The surface this nanobody covers is almost entirely helical, with tryptophan, methionine and leucine side chains set among polar and positively charged ones. It belongs to a sigma-70 family RNA polymerase sigma factor from Tepidibacter, possibly just one domain of the protein. Every structure and outcome here comes from computation, and none has been measured at the bench.

Target: MKRKNNDTYKKTEWMLYNYKMLKVSVENLKSEIQELKMDTVGTGAIRYDREKTSPTYNIVCTTEEEAIANIERISKLEKQIMKTQNKIDKIDRGLSALNEEERTIIESRYIKGLQWWQVAGIVKYSERWCREKRKGAIEKMAIGLFGDTSVLVPHFLGKRLYYCIIKKLPKTIYDN

Starting nanobody: EVQLVESGGGLVQAGGSLRLSCVASGIIDEFNFLAWYRQPPGNERDWVATIGNSVKDYADSVKGRFTVSRDNAKNTLYLQMNSLEPEDTATYYCWDFDEDIWGQGTLVTVSS

Modelled complex:
């Protein structure tokens, strides 16, 4: 039955289509962090912009609250960078596991965005052959990307195999 | 469980514009990757656009004509489609990659 493989097949295709975007995302998140760090460094000064006789409590509270919010945002961005980089690393490892023909087909079609007639011209095979090789390559990558994590070991290790089949829906039990 | 519902499809003349909406039944993580796909009649479902993690990206066939956006406060994903062509005729689906949840689709028909 290909139902489980079909889901991971689609996720693999998405990762390949969006491989360049994932790299750009990491750079954008890093830039956002640098902007927040510059703002945080600048928040140490107290501003007395309207009246000299007393410091404005609201100005100090706003600056401190802004600094705390920036630090919390930086932490969230750092976690997301790590998650996104992990996706990129998985794609890289999956591509390295393909043979040269498979890799050329996948990179040309999904990463470079070439049409099948162009891919066929590069590898010197028919479009049909390329599509067949593409299917096998994606299946191979999907196993490497999701094979270990898609195995329901907690449900399978028990002698309640039909429990695992019945409980394959409860994603709320698993933290993610 | 979060569900996705597309709307905004319909019949439009070539050169026209449509705005598709995809409303989530619950809160979607701001960092989730959300995507639009389309399935032309008799063809496979093709990727159109992605938004998430401070990036947007588009298939070459729609660059410059389509814009993806999201409103986190409304849990809504949008696809603004301009300069529509008959080749854009398809059922459009939204997809949450991280939750692996698809919407039911909304039909867009572009007449010449």

Residues are numbered sequentially along each chain, not by an antibody scheme. All mutations are in the nanobody, and each design is built on and compared with the baseline, the best design so far.

What happens with F33V+N53S? The design underperforms in silico. In the baseline, F33 in CDR1 rests against the target's W14, M21 and L22, while N53 in CDR2 hydrogen-bonds to the target's S25, Q80 and T84. Both replacements are smaller and may fall short of these partners, but the model cannot place the mutant reliably, so we keep the starting sequence.

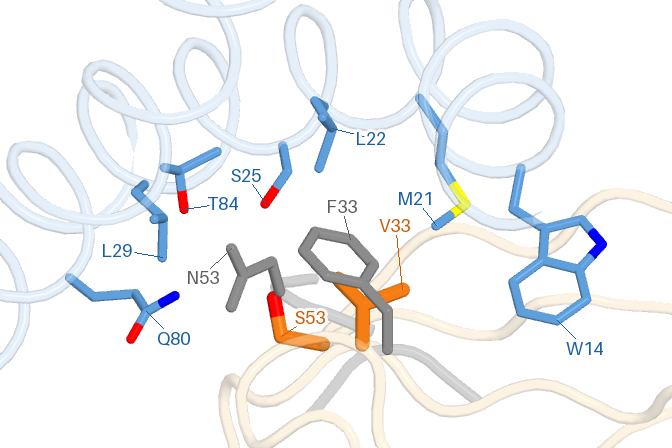
F33V+N53S near the target's W14, M21, S25 and Q80, with old side chains in gray, new ones in orange and target residues in blue. Each close-up shows one of several predicted models, with close polar atoms joined by dashes; only those that persist from model to model count as bonds in the text.

How does D100N fare? The modelled interaction gets stronger. D100 in CDR3 lies against the target's K11, but also near the target's D7, another negative charge. Asparagine keeps the shape without the charge and hydrogen-bonds to D7, which plausibly suits this arrangement better. The nanobody's W47 also gains contact with the target's N18. This design becomes the baseline.

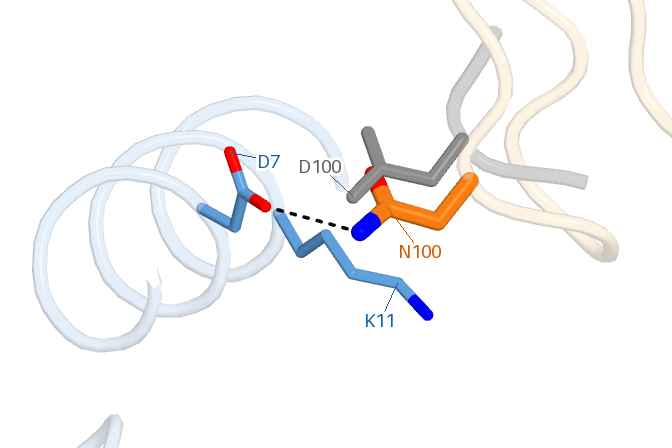
D100N with the target's D7 and K11.

What about F31N+F33G, both in CDR1? The pair is expected to hurt badly. F31 leans on the target's L77 and Q80, and F33 covers the hydrophobic patch around the target's W14 and M21. Removing both rings probably gives up much buried surface, though no dependable pose emerges and the two effects cannot be separated. The baseline stays.

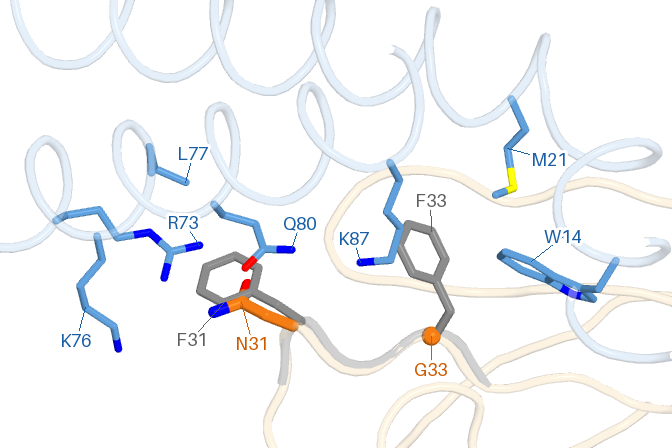
F31N+F33G laid onto the earlier design's pose, with target residues including W14, M21, L77 and Q80.

Where does D98S lead? To a design that is far inferior by the score. D98 in CDR3 forms a salt bridge with the target's K87, whereas the short, neutral serine finds no lasting partner. Further off, the nanobody's N53 loses its hydrogen bonds to the target's Q80 and T84. New contacts, including a salt bridge from the nanobody's D46 to the target's R109, do not compensate. This lone substitution suggests that an acid here helps seat the binder, and D98 is retained.

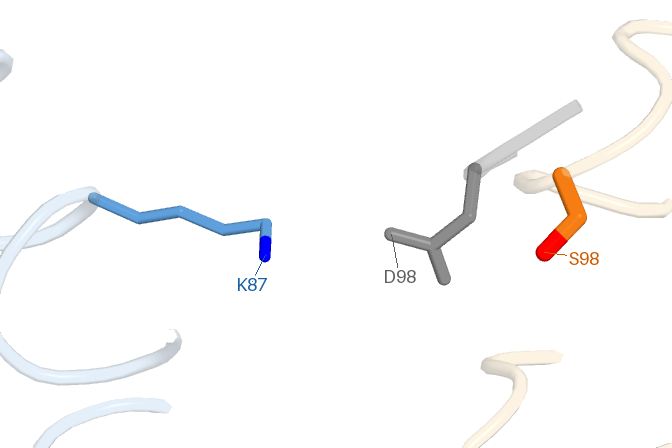
D98S with the target's K87.

What does S54G+V55L+N100S do? It makes the nanobody more likely to bind, by the model. In CDR2, S54 only grazes the target, so glycine gives up little. L55 meets the same target residues as valine did, M21, V24 and S25, and may fill that space better. S100 hydrogen-bonds to the target's K11 where asparagine bonded to D7. No single mutation can take the credit, and all three enter the baseline.

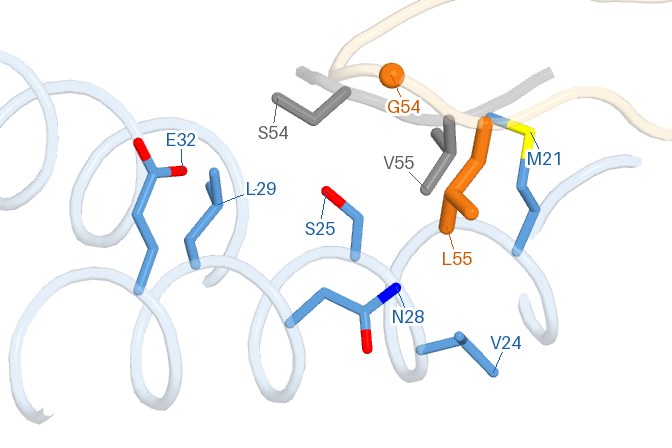
V55L and S54G with the target's M21, V24, S25, N28, L29 and E32.

How about N53G+K56T, within CDR2? The design underperforms heavily in silico. K56 makes only glancing contact with the target's M21, but N53 links the target's S25, Q80 and T84 through hydrogen bonds. Glycine has no side chain for that job, making it the likelier culprit, although the mutant's placement is too uncertain to confirm this. Neither mutation is kept.

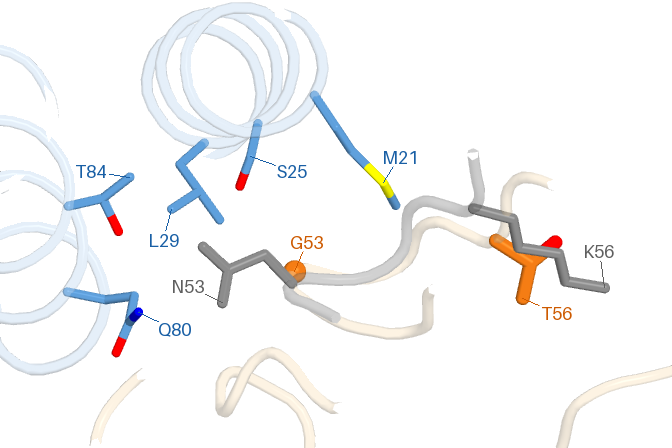
N53G+K56T with the target's M21, S25, L29, Q80 and T84.

What comes of N53S+W95D+F97R? Binding is much less likely, by the model. In the baseline's CDR3, W95 and F97 lie against the target's K11 and W14, and F97 also reaches M15 and K87. Aromatic rings suit both tryptophan and the long carbon stems of lysines. The mutations put charges into this greasy cluster while also shortening N53. Any of them could be responsible, and no trustworthy pose is found. The baseline stands.

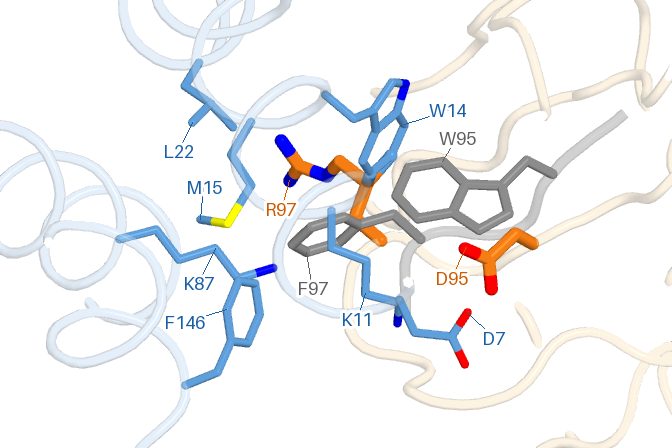
F97R and W95D with target residues including K11, W14, M15 and K87.

And E30W+S100Y? The modelled interaction gets much weaker. E30 in CDR1 makes a salt bridge with the target's R73, which tryptophan cannot do. Tyrosine puts a large ring where a small serine bonded to the target's K11. Lost charge pairing and crowding are both plausible causes, but the model does not settle on a pose. Both mutations are dropped.

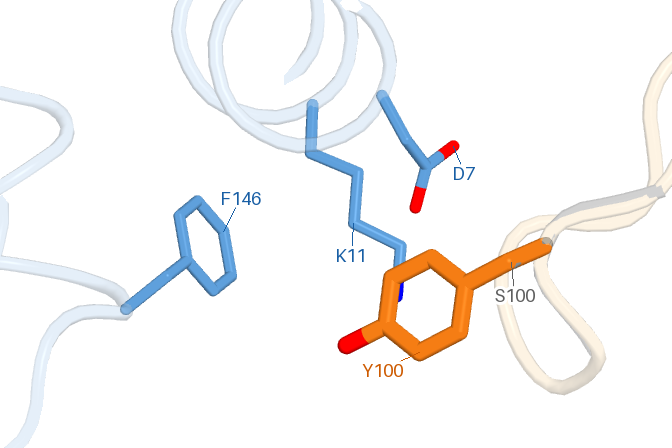
S100Y laid onto the earlier design's pose, with the target's D7, K11 and F146.

What is the effect of N32H+D57N? The design outperforms the baseline in silico. Position 32 in CDR1 has no consistent target contact before or after. In CDR2, N57 keeps the aspartate's contact with the target's M21 and adds hydrogen bonds to the target's N18 and the backbone of Y17. An amide can donate hydrogen bonds where a carboxylate only accepts them, which may explain the gain, though N32H could contribute indirectly. Both are carried forward.

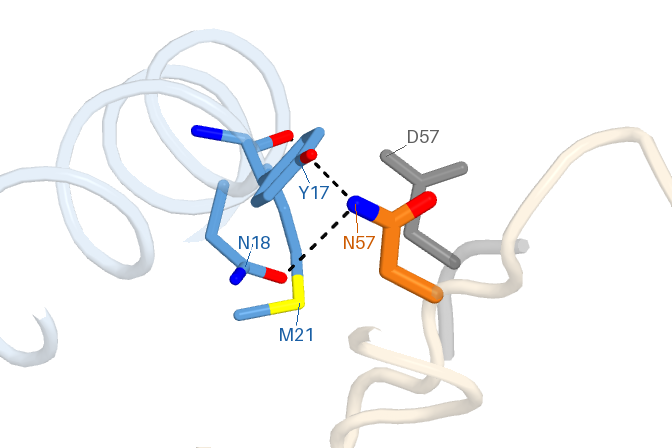
D57N with the target's Y17, N18 and M21.

How does the model treat F31H+T50A+L55I? As far inferior by the score. H31 holds on to the target's Q80 but loses K76 and L77. T50 in CDR2 hydrogen-bonds to the target's W14 and N18 and touches M21, while alanine, lacking the hydroxyl, merely touches W14. I55 no longer reaches the target's S25. Contact thins at all three sites, so the blame cannot be assigned, and the baseline is unchanged.

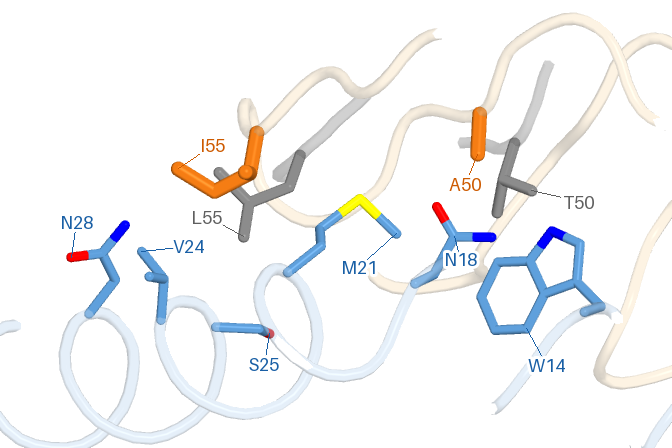
L55I and T50A with the target's W14, N18, M21, V24, S25 and N28.

What follows from F31Y+L55N? The combination is expected to hurt. Y31 keeps the phenylalanine's contacts, reaches the target's L29 and adds hydrogen bonds to R73 and Q80. N55 bonds to the target's N28 but gives up V24 and S25, and the nanobody's N53 loses its bonds to the target's Q80 and T84. The gains in CDR1 apparently do not cover the losses in CDR2, so neither mutation is adopted.

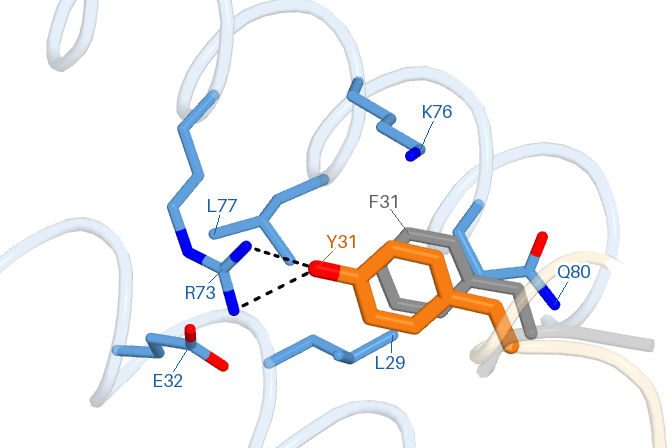
F31Y with the target's L29, E32, R73, K76, L77 and Q80.

And F31Y+F97L+S100R? Predicted binding is much weaker. Y31 again reaches the target's L29, but now misses K76. L97 keeps the target's W14 and K87 while losing K11 and M15. R100 only brushes the target's K11, a like charge, where serine made a hydrogen bond. The whole nanobody shifts, and its N53 again lets go of the target's Q80 and T84. A loosened CDR3 is one possible explanation, and we stay with the baseline.

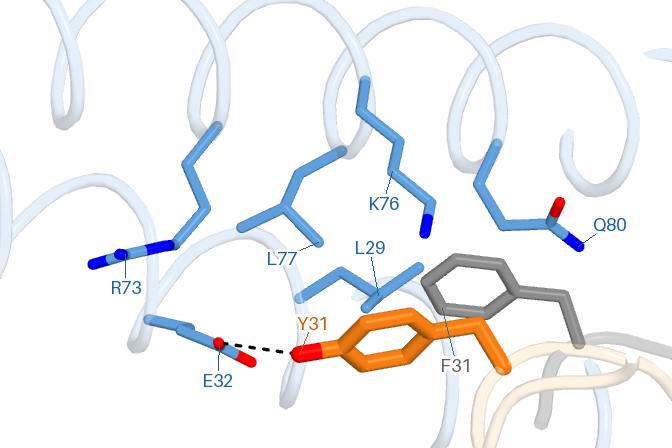
F31Y in this design, with the target's L29, E32, R73, K76, L77 and Q80.

What does F31G+S100D bring? The design is about level with the baseline in silico. G31 loses nearly all the ring's contacts, while D100 forms a salt bridge with the target's K11. The nanobody's D29 gains another with the target's K83, and smaller contacts come and go. These changes may cancel out. So the ring at 31 is not indispensable, and aspartate at 100 is tolerable in this setting. With no clear gain, the baseline remains.

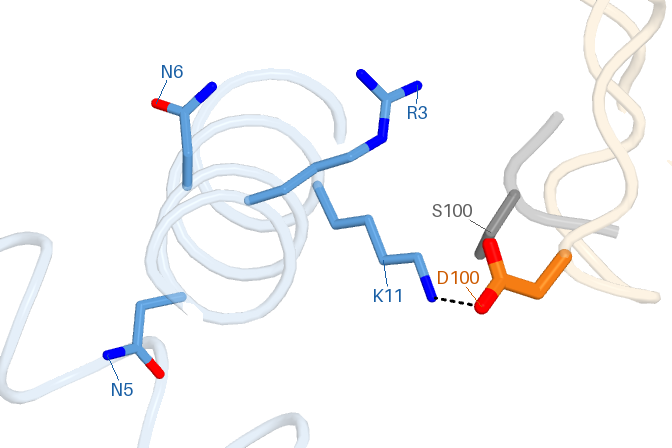
S100D with the target's R3, N5, N6 and K11.

How does T50M do alone? It is inferior by the score. Methionine still touches the target's W14 and N18, but loses the threonine's hydrogen bonds to them. Both it and the nanobody's F33 also lose contact with the target's M21. The site seems to favor a compact hydroxyl side chain over a longer greasy one, and T50 stays.

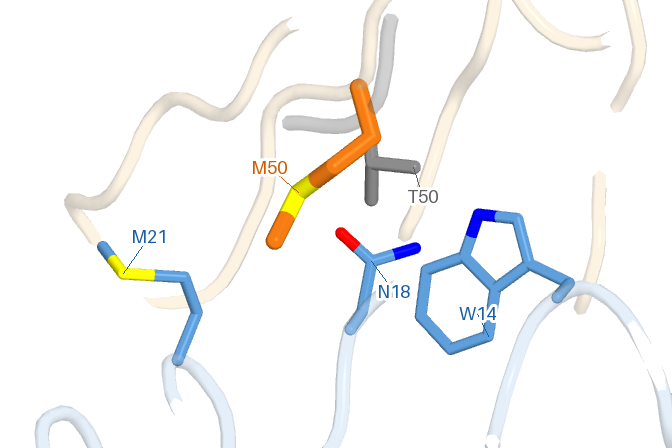
T50M with the target's W14, N18 and M21.

What about D98E+I101Y, both in CDR3? The modelled interaction gets stronger. In the current baseline, D98 only skims the target's K11 and K87. Glutamate, one carbon longer, restores the salt bridge with K87. Y101 gives up the isoleucine's contact with the target's K4 and finds no stable replacement. The extra reach at 98 is the natural explanation, though that mutation is not tested alone. Both are kept.

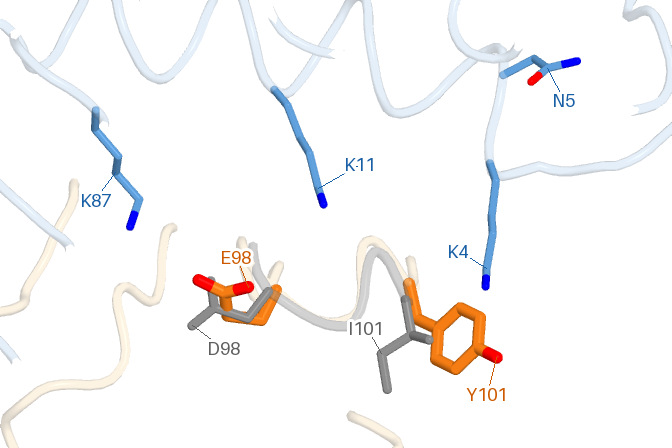
D98E+I101Y with the target's K4, N5, K11 and K87.

That last design is the best overall. It carries N32H+S54G+V55L+D57N+D98E+D100S+I101Y, far outperforms the starting nanobody in silico and has a confidently predicted interface.

Final nanobody: EVQLVESGGGLVQAGGSLRLSCVASGIIDEFHFLAWYRQPPGNERDWVATIGNGLKNYADSVKGRFTVSRDNAKNTLYLQMNSLEPEDTATYYCWDFEESYWGQGTLVTVSS

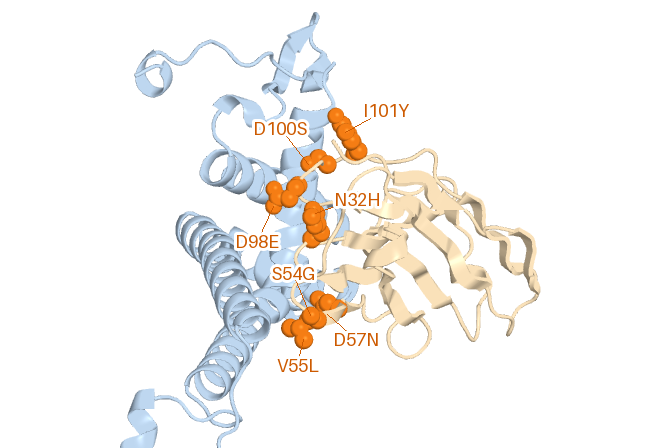
The final complex, with the target in pale blue, the nanobody in pale orange and side chains that differ from the start as orange spheres.

For this target, the predictions favor a hydrophobic center bordered by well-matched polar groups. The nanobody's F33, W95 and F97 supply aromatic cover across the target's K11, W14, M15, M21 and L22, and its L55 sits against the target's M21 and V24. Designs that shrink these residues or make them polar fare worse, though always with other mutations present. The ring at position 31 looks more negotiable.

Around that center, the model prefers a small hydroxyl at nanobody position 50 for the target's W14 and N18, an amide at 53 for S25, Q80 and T84, and another at 57 for Y17 and N18. At the edges it favors an acid at 98 that reaches the target's K87, keeps E30 paired with the target's R73, and accepts a small polar residue at 100. The changes it argues against are a neutral serine at 98 and a methionine at 50 and, on evidence from combined mutations only, bulk at 100 and anything that pulls N53 away from its partners.